The target is a DUF6545 domain-containing protein from Streptomyces.

Target sequence: MWTGISSPPTCPHRSSCSPASPPPSASPSPGSRPPAVDNLRAWRRYRLLKPLCAELQTLRAPTEGIIRWWDPPVVRLARQEIAIWDGVLACSPYLDDQVRMTAYAEAVASLAADGTSSVRSPHQATVVAEAAMLAAARMQVSHDAGAEVPARAGTLESISEPHLMVLLSRALSSSPIVAQARQAAARMATSHD

Starting binder sequence: NRIRRIIILLLKLIRIIRLMAIIKKYIKKGSNPKERRSYERLYNRAKRRAERIFDELRYRFFR

Predicted structure:
């Protein structure tokens, strides 16, 4: 329960107090967050994170086998974000920095080839590169029970910032560079045996 | 670089603590024991994530 500290009974401003009796009866709940706004934001974010959640879906424990249709959007988002973090943790041993560097070079080249000199998204190439690394790692988890640790371990920094997490999710579903990395990893995983 | 990584981990920790607070509200509201247990499990998963982030912050701070 959020019990906001009620306004002090004393006048906090010398001149602001003058508009007549400053209301010592401040509203009883100063932390009135509009629930509709919170749920709308949660619903939008929930939909934007669906591709990322879907990429990692088979790595999650089936602890959420029963989806409650009446769950509020903020709860649905919380379940989704926690499941995403668990899935990323499962992919962590297979994150290969070489895949990231290759995808980064391709993303930079693709941006230059657009003919616009506006490199306005310093995160765009980084996010695409990390999405490619994650997608490749996801394929290795499915097929490589024996741990073949990459020569150079990668890290996934975009997952830690809420805005970049959305961009990562978008790159997983829309980037051809990511799709190529996923296909290459899938080919190596099936030929491993 | 190291400062940036610490800031990123702090933002992640703040986000998960906010998610835990949201979940805890629904634990308190739950009148159905099965629903309450489901929210409690989710809360505990989030708590373990927060503990791992905190441990990682401590580890990086000393290195």
């Amino acid at each position: 329960m959020w019990t906001g500290i009620s306004s002090p009974p004393t006048c906090p401003h010398r001149s602001s107090c003058s508009p007549a009796s400053p209301p010592p009866s401040a509203s009883p709940s100063p932390g009135s967050r509009p629930p509709a706004v919170d749920n709308l934001r949660a619903w939008r974010r929930y939909r934007l994170l669906k591709p990322l959640c879907a990429e990692l879906q088979t790595l999650r424990a089936p602890t959420e086998g029963i989806i409650r249709w009446w769950d509020p959007p903020v709860v649905r988002l919380a379940r989704q974000e926690i499941a995403i973090w668990d899935g990323v943790l499962a992919c962590s041993p297979y994150l290969d920095d070489q895949v990231r560097m290759t995808a980064y070079a391709e993303a930079v080249a693709s941006l230059a080839a657009d003919g616009t000199s506006s490199v306005r998204s310093p995160h765009q190439a980084t996010v695409v590169a990390e999405a490619a690394m994650l997608a490749a790692a996801r394929m290795q988890v499915s097929h490589d029970a024996g741990a073949e640790v990459p020569a150079r371990a990668g890290t996934l920094e975009s997952i830690s910032e809420p805005h970049l997490m959305v961009l990562l999710s978008r790159a997983l579903s829309s980037s051809p560079i990511v799709a190529q990395a996923r296909q290459a990893a899938a080919r190596m995983a099936t030929s491993h045996d | 670089n190291r400062i940036r990584r610490i800031i990123i981990l702090l933002l992640k920790l703040i986000r998960i603590i906010r998610l835990m607070a949201i979940i805890k509200k629904y634990i308190k509201k739950g009148s159905n024991p099965k629903e309450r247990r489901s929210y409690e499990r989710l809360y505990n998963r989030a708590k373990r994530r927060a503990e791992r982030i905190f441990d990682e912050l401590r580890y990086r701070f000393f290195r």

All structures and changes in binding here come from computation, not measurement.

In the starting binder, the first parent, Y26 rests on target P72, V74 and V75, while R52 grazes target L89. Is predicted binding worse or better with Y26M+R52Y?

Result: Worse, with no reliable placement on the target. Losing the ring at 26 may matter, but the substitutions are not separated.

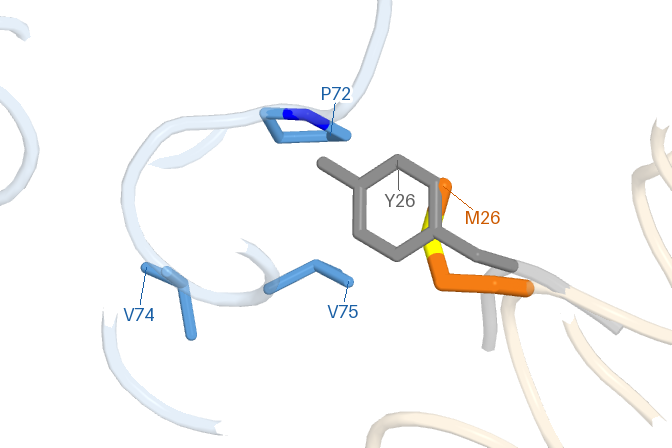
Y26M beside target P72, V74 and V75, with the old side chain gray, the new orange and target residues blue. The close-ups each come from a single predicted structure, whose polar contacts are dashed; a bond that most other predictions lack is treated as absent in the text.

The parent's R5 has no steady contact. Does R5H push predicted affinity up or down?

Result: Neither, it seems. The pose shifts and H5 meets target T155, while binder R45 leaves target I82, perhaps an even trade.

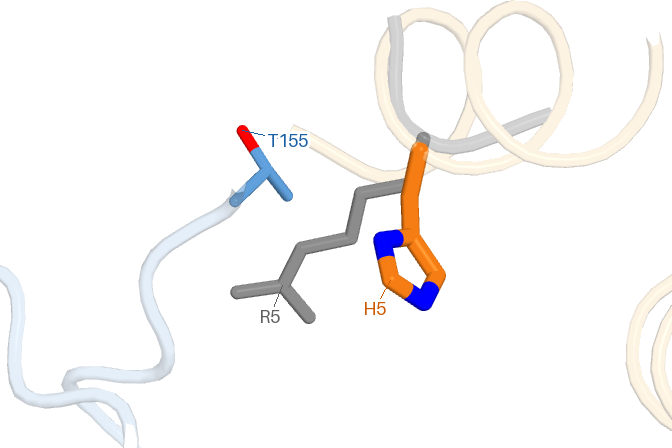
R5H near target T155, with the old binder overlaid on the new pose.

Binder R15 forms a salt bridge with target E81, packs against target W85 and lies near the like-charged target R45. Is R15K expected to enhance binding?

Result: No, to reduce it, and the pose is uncertain. Lysine keeps the charge, so arginine's reach or flat guanidinium group probably matters.

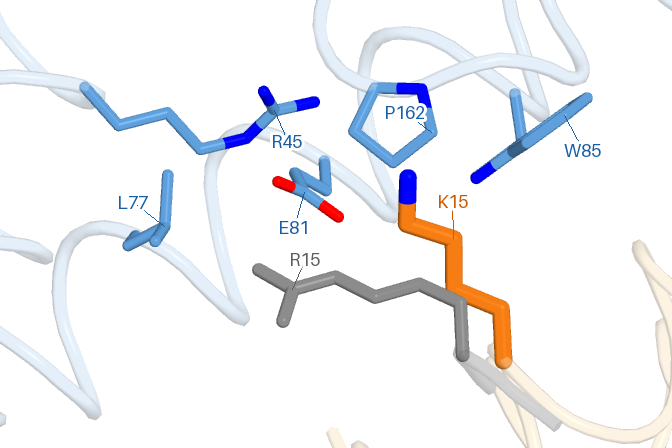
R15K among target R45, L77, E81, W85 and P162.

R5E reverses the charge of a binder residue with no steady partner. Is modelled binding worse or better?

Result: Neither; about unchanged. The pose moves, but E5 finds no partner either, suggesting that charge matters little here.

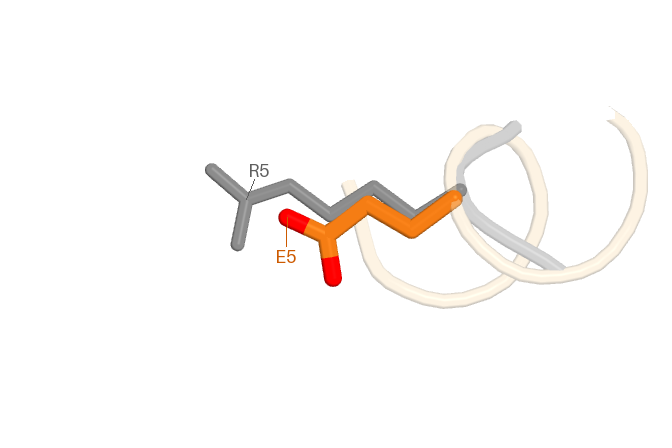
R5E, with the old binder overlaid on the new pose and no target residue near enough to draw.

Binder Y26 covers target P72, V74 and V75, and binder K34 has no lasting contact. Does Y26M+K34Y move predicted affinity up or down?

Result: Down, without a dependable pose. Y26M recurs in another weaker pair, which casts suspicion on it without isolating it.

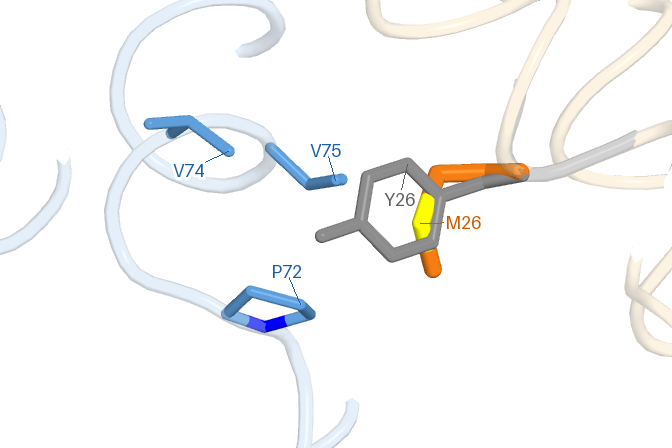
Y26M by target P72, V74 and V75, with the variant overlaid on the earlier pose.

Binder I16 packs against target W85. Binder R45 hydrogen-bonds to target T63, pairs with E64 and D86, and touches I82. Does I16V+R45Y enhance computed binding?

Result: No, it reduces it, leaving the placement unclear. Trimming a hydrophobic contact while removing salt bridges may be too much for this parent.

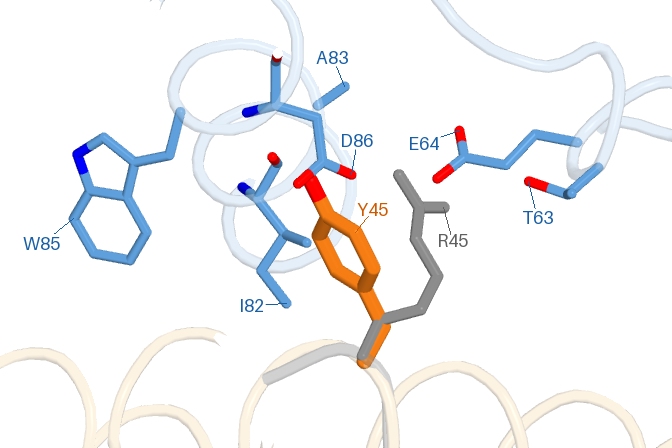
R45Y among target T63, E64, I82, A83, W85 and D86, with the variant overlaid on the earlier pose.

Binder R5 lacks a stable partner, whereas binder I23 sits against target A78. Is predicted binding worse or better with R5Y+I23R?

Result: Worse, with no trustworthy pose. Since position 5 tolerates other changes, a charge facing nonpolar A78 is the likelier cause.

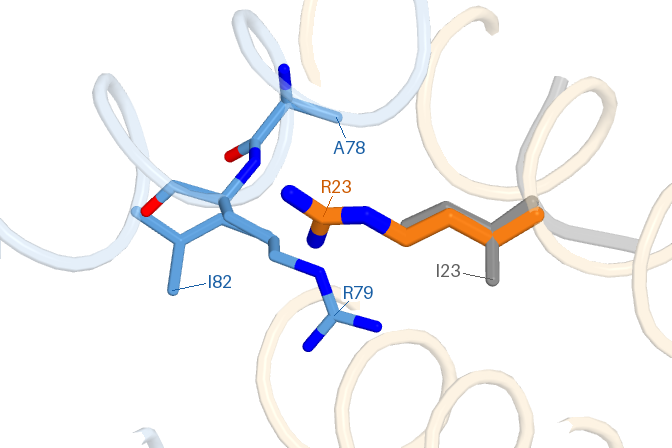
I23R near target A78, R79 and I82, with the variant overlaid on the earlier pose.

The parent's K25 makes no consistent contact. Does K25W send expected affinity up or down?

Result: Down, and the docking is uncertain. The contacts do not explain this loss.

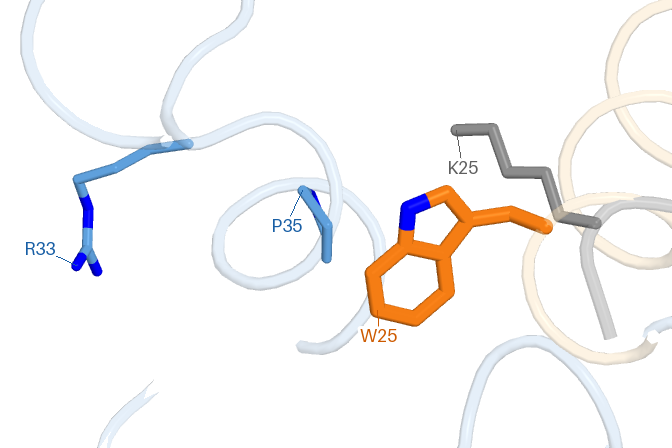
K25W near target R33 and P35.

Binder L19 packs against target A78 and E81, and binder R49 forms a salt bridge with target D86. Does L19I+R49L enhance predicted binding?

Result: Yes, greatly, and this design becomes the parent. In a shifted pose, I19 adds target I82, and L49 lies against target W85 and L89. Hydrophobic burial plausibly outweighs the lost salt bridge, though neither substitution can be credited alone.

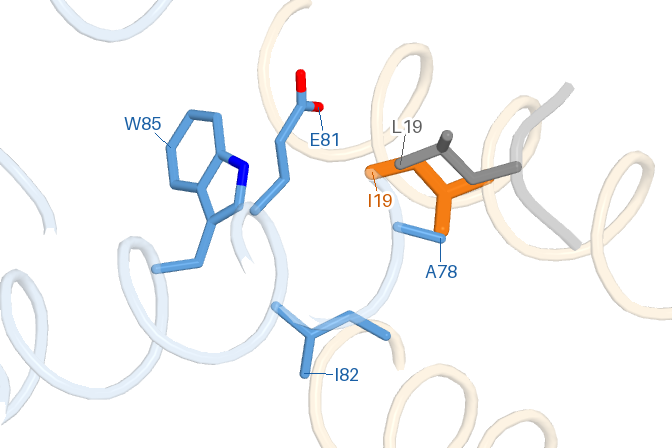
L19I among target A78, E81, I82 and W85.

Binder R4 packs and pairs with target E157, while binder Y26 still covers target P72, V74 and V75. Is modelled binding worse or better with R4Y+Y26I?

Result: Far worse, with no settled pose. Losing the salt bridge, the ring or both could be responsible.

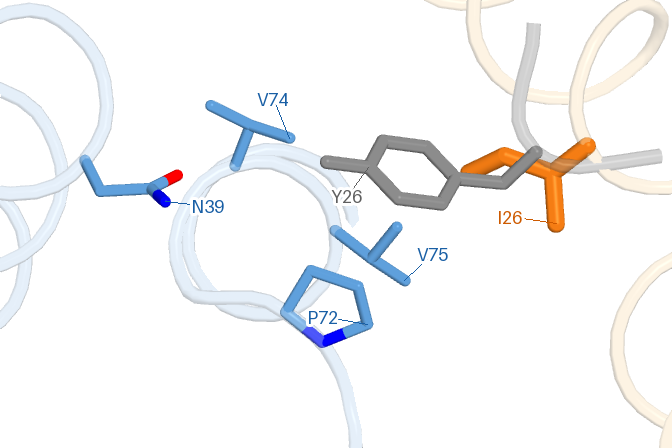
Y26I near target N39, P72, V74 and V75.

Binder R15 pairs with target E81 near target R45, and binder Y26 retains its nonpolar contacts. Does R15H+Y26R push predicted affinity up or down?

Result: Sharply down, and no placement is convincing. Histidine is shorter and mostly uncharged, while arginine brings charge to a hydrophobic patch; either could hurt.

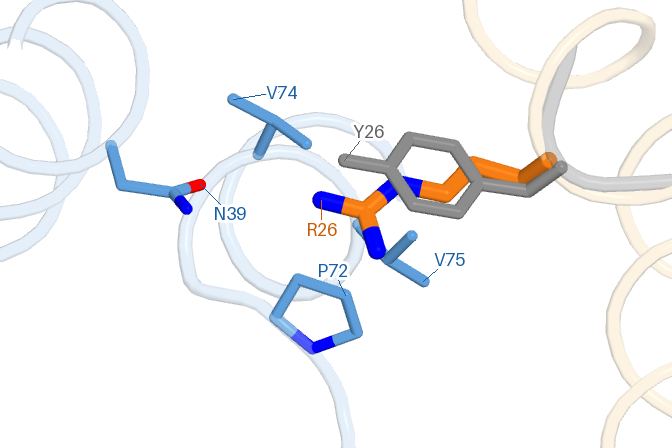
Y26R near target N39, P72, V74 and V75, with the variant overlaid on the earlier pose.

Binder L42 lies against target R79 and I82. Does L42F enhance computed binding?

Result: No, it is essentially unaltered, so the parent stays. F42 adds target A78, and binder I8 and E35 reach target S160 and W70, but binder Y39 loses target V75. The ring apparently fits without net benefit.

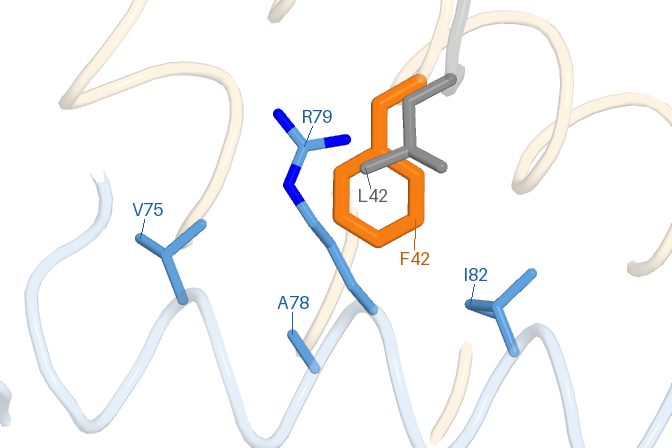
L42F among target V75, A78, R79 and I82.

Binder I22 and E35 only brush target V74 and W70, respectively. Binder R45 touches target I82 and pairs with D86, close to the target's positive R60. Is predicted binding worse or better with I22L+E35K+R45Y?

Result: Far better, giving a new parent. L22 settles against target V74 and K35 against W70. Y45 packs on target E64, I82 and D86 and hydrogen-bonds to D86, plausibly keeping a polar link while relieving repulsion from R60. Binder R5, I8 and K34 also gain contacts. Credit cannot be divided, and the earlier loss with I16V+R45Y suggests that tyrosine's value depends on its surroundings.

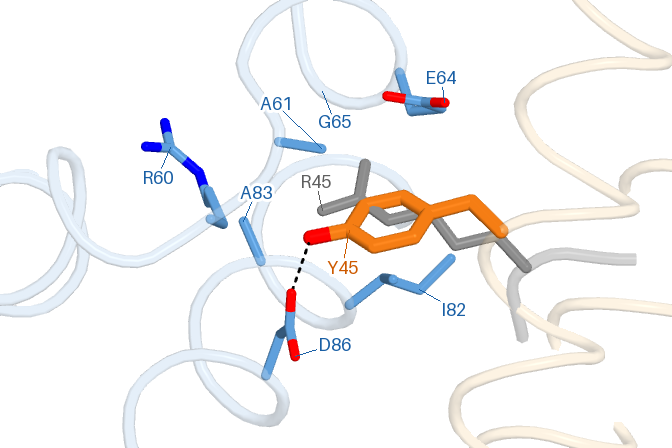
R45Y among target R60, A61, E64, G65, I82, A83 and D86.

Binder Y26 rests on target P72, V74 and V75, and binder L42 on target R79 and I82. Does Y26V+L42Y move expected affinity up or down?

Result: Steeply down, with an unresolved pose. Position 42 accepted a ring before, so the small valine at 26 is suspect, although the hydroxyl at 42 may also interfere.

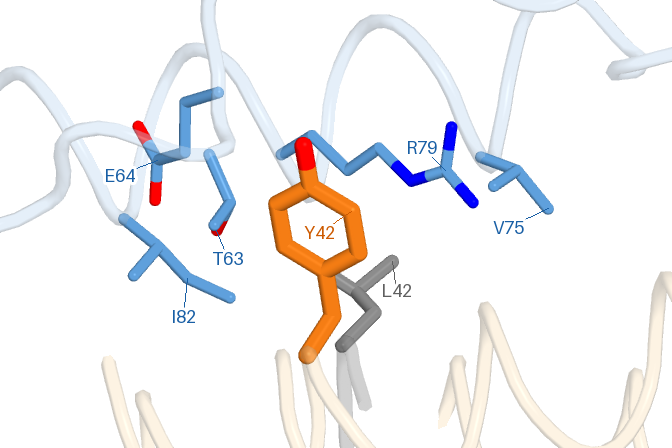
L42Y near target T63, E64, V75, R79 and I82.

Binder R15 pairs with target E81, binder Y39 touches target V75, and binder L49 contacts target I82, W85 and D86. Does R15Q+Y39I+L49F enhance predicted binding?

Result: No, it greatly reduces it, and no pose is reliable. Losing arginine fits the other results at 15, but a smaller residue at 39 or crowding at 49 could contribute.

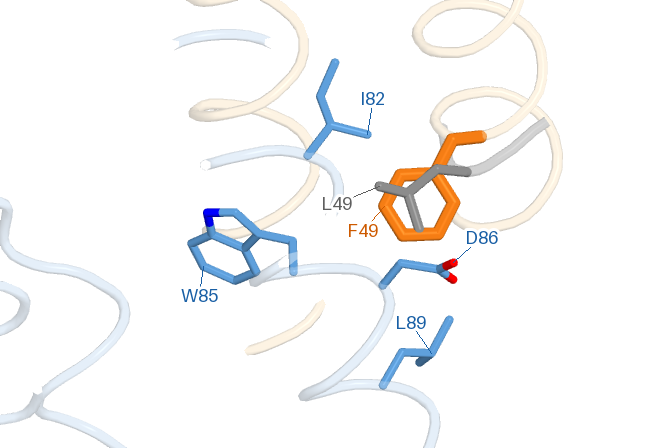
L49F among target I82, W85, D86 and L89.

The parent's K12 lies against target W85. Is modelled binding worse or better with K12L?

Result: Better, and the substitution is carried forward. L12 keeps W85 and adds target I159, a nonpolar pair that probably suits leucine better than charged lysine. Binder L11, R15 and I16 gain target S160, W85 and I82, respectively, while binder L42 loses I82.

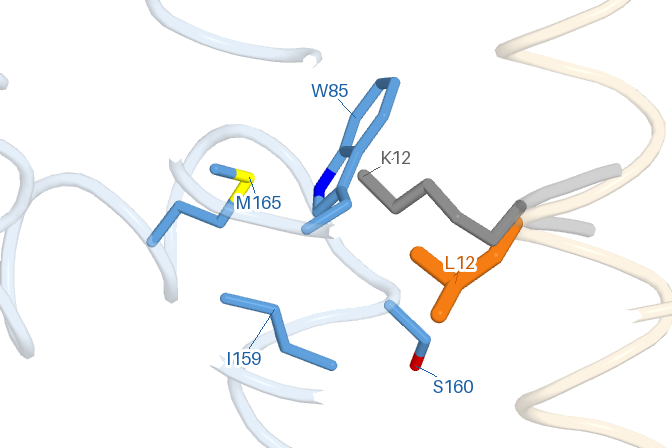
K12L among target W85, I159, S160 and M165.

Binder I16 packs against target I82 and W85. Does I16V push predicted affinity up or down?

Result: Neither, apparently, so I16 stays. V16 keeps both partners, though binder L49 loses target L89. The extra methyl group seems dispensable in this parent.

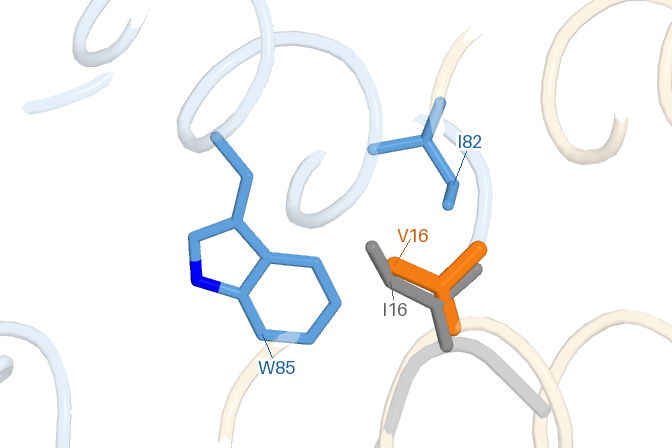
I16V beside target I82 and W85.

Binder R4 packs against target E157 and forms a salt bridge with it. Is R4K expected to enhance binding?

Result: No, binding is about the same, and R4 is retained. K4 keeps the salt bridge without the packing, suggesting that either positive residue serves.

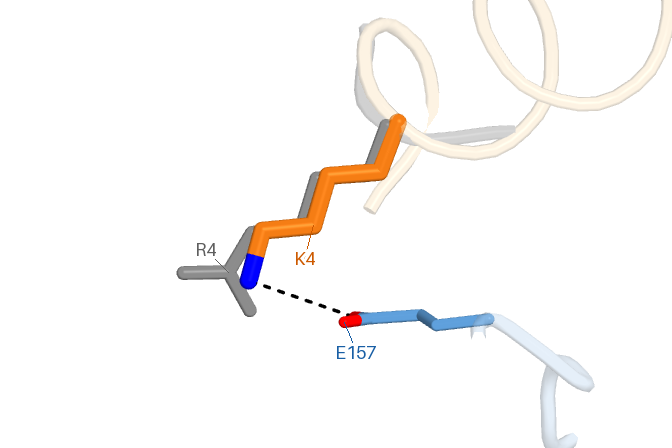
R4K beside target E157.

The best design carries K12L+L19I+I22L+E35K+R45Y+R49L. It is predicted to bind far better than the starting binder, with a confidently modelled interface.

Final binder sequence: NRIRRIIILLLLLIRIIRIMALIKKYIKKGSNPKKRRSYERLYNYAKRLAERIFDELRYRFFR

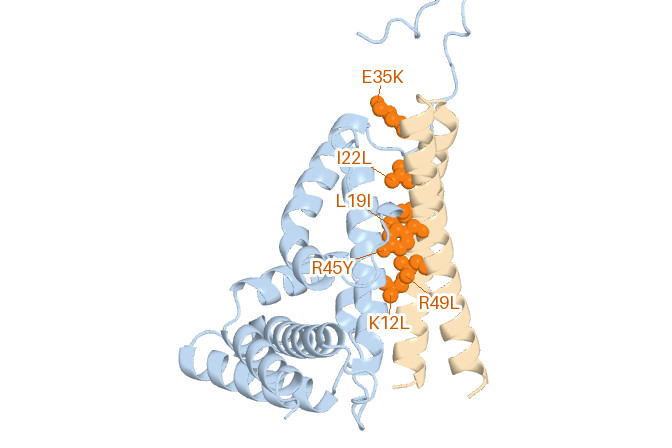
The final complex, with the target pale blue, the binder pale orange and side chains that differ from the start as orange spheres.

The predictions favor a hydrophobic center over target A78, I82, W85, L89 and I159, supplied by aliphatic residues at binder positions 12, 16, 19 and 49. Leucine at 12 is the only substitution to improve predicted binding by itself. Valine is tolerated at 16 in the improved binder, and phenylalanine at 42.

Around that center, they favor binder Y26 over target P72, V74 and V75, and R15 against target W85. With the accompanying substitutions, Y45 suits target E64, I82 and D86, and K35 lies against target W70. A positive residue at binder position 4 pairs with target E157, while position 5 is fairly permissive.

They argue against replacing binder R15, even with lysine, and against tryptophan at 25. Replacing Y26 or putting arginine at 23 also looks unfavorable, though these changes appear only in combinations. Salt bridges need not all be preserved: the largest predicted gains come in designs that trade those at binder positions 45 and 49 for closer packing.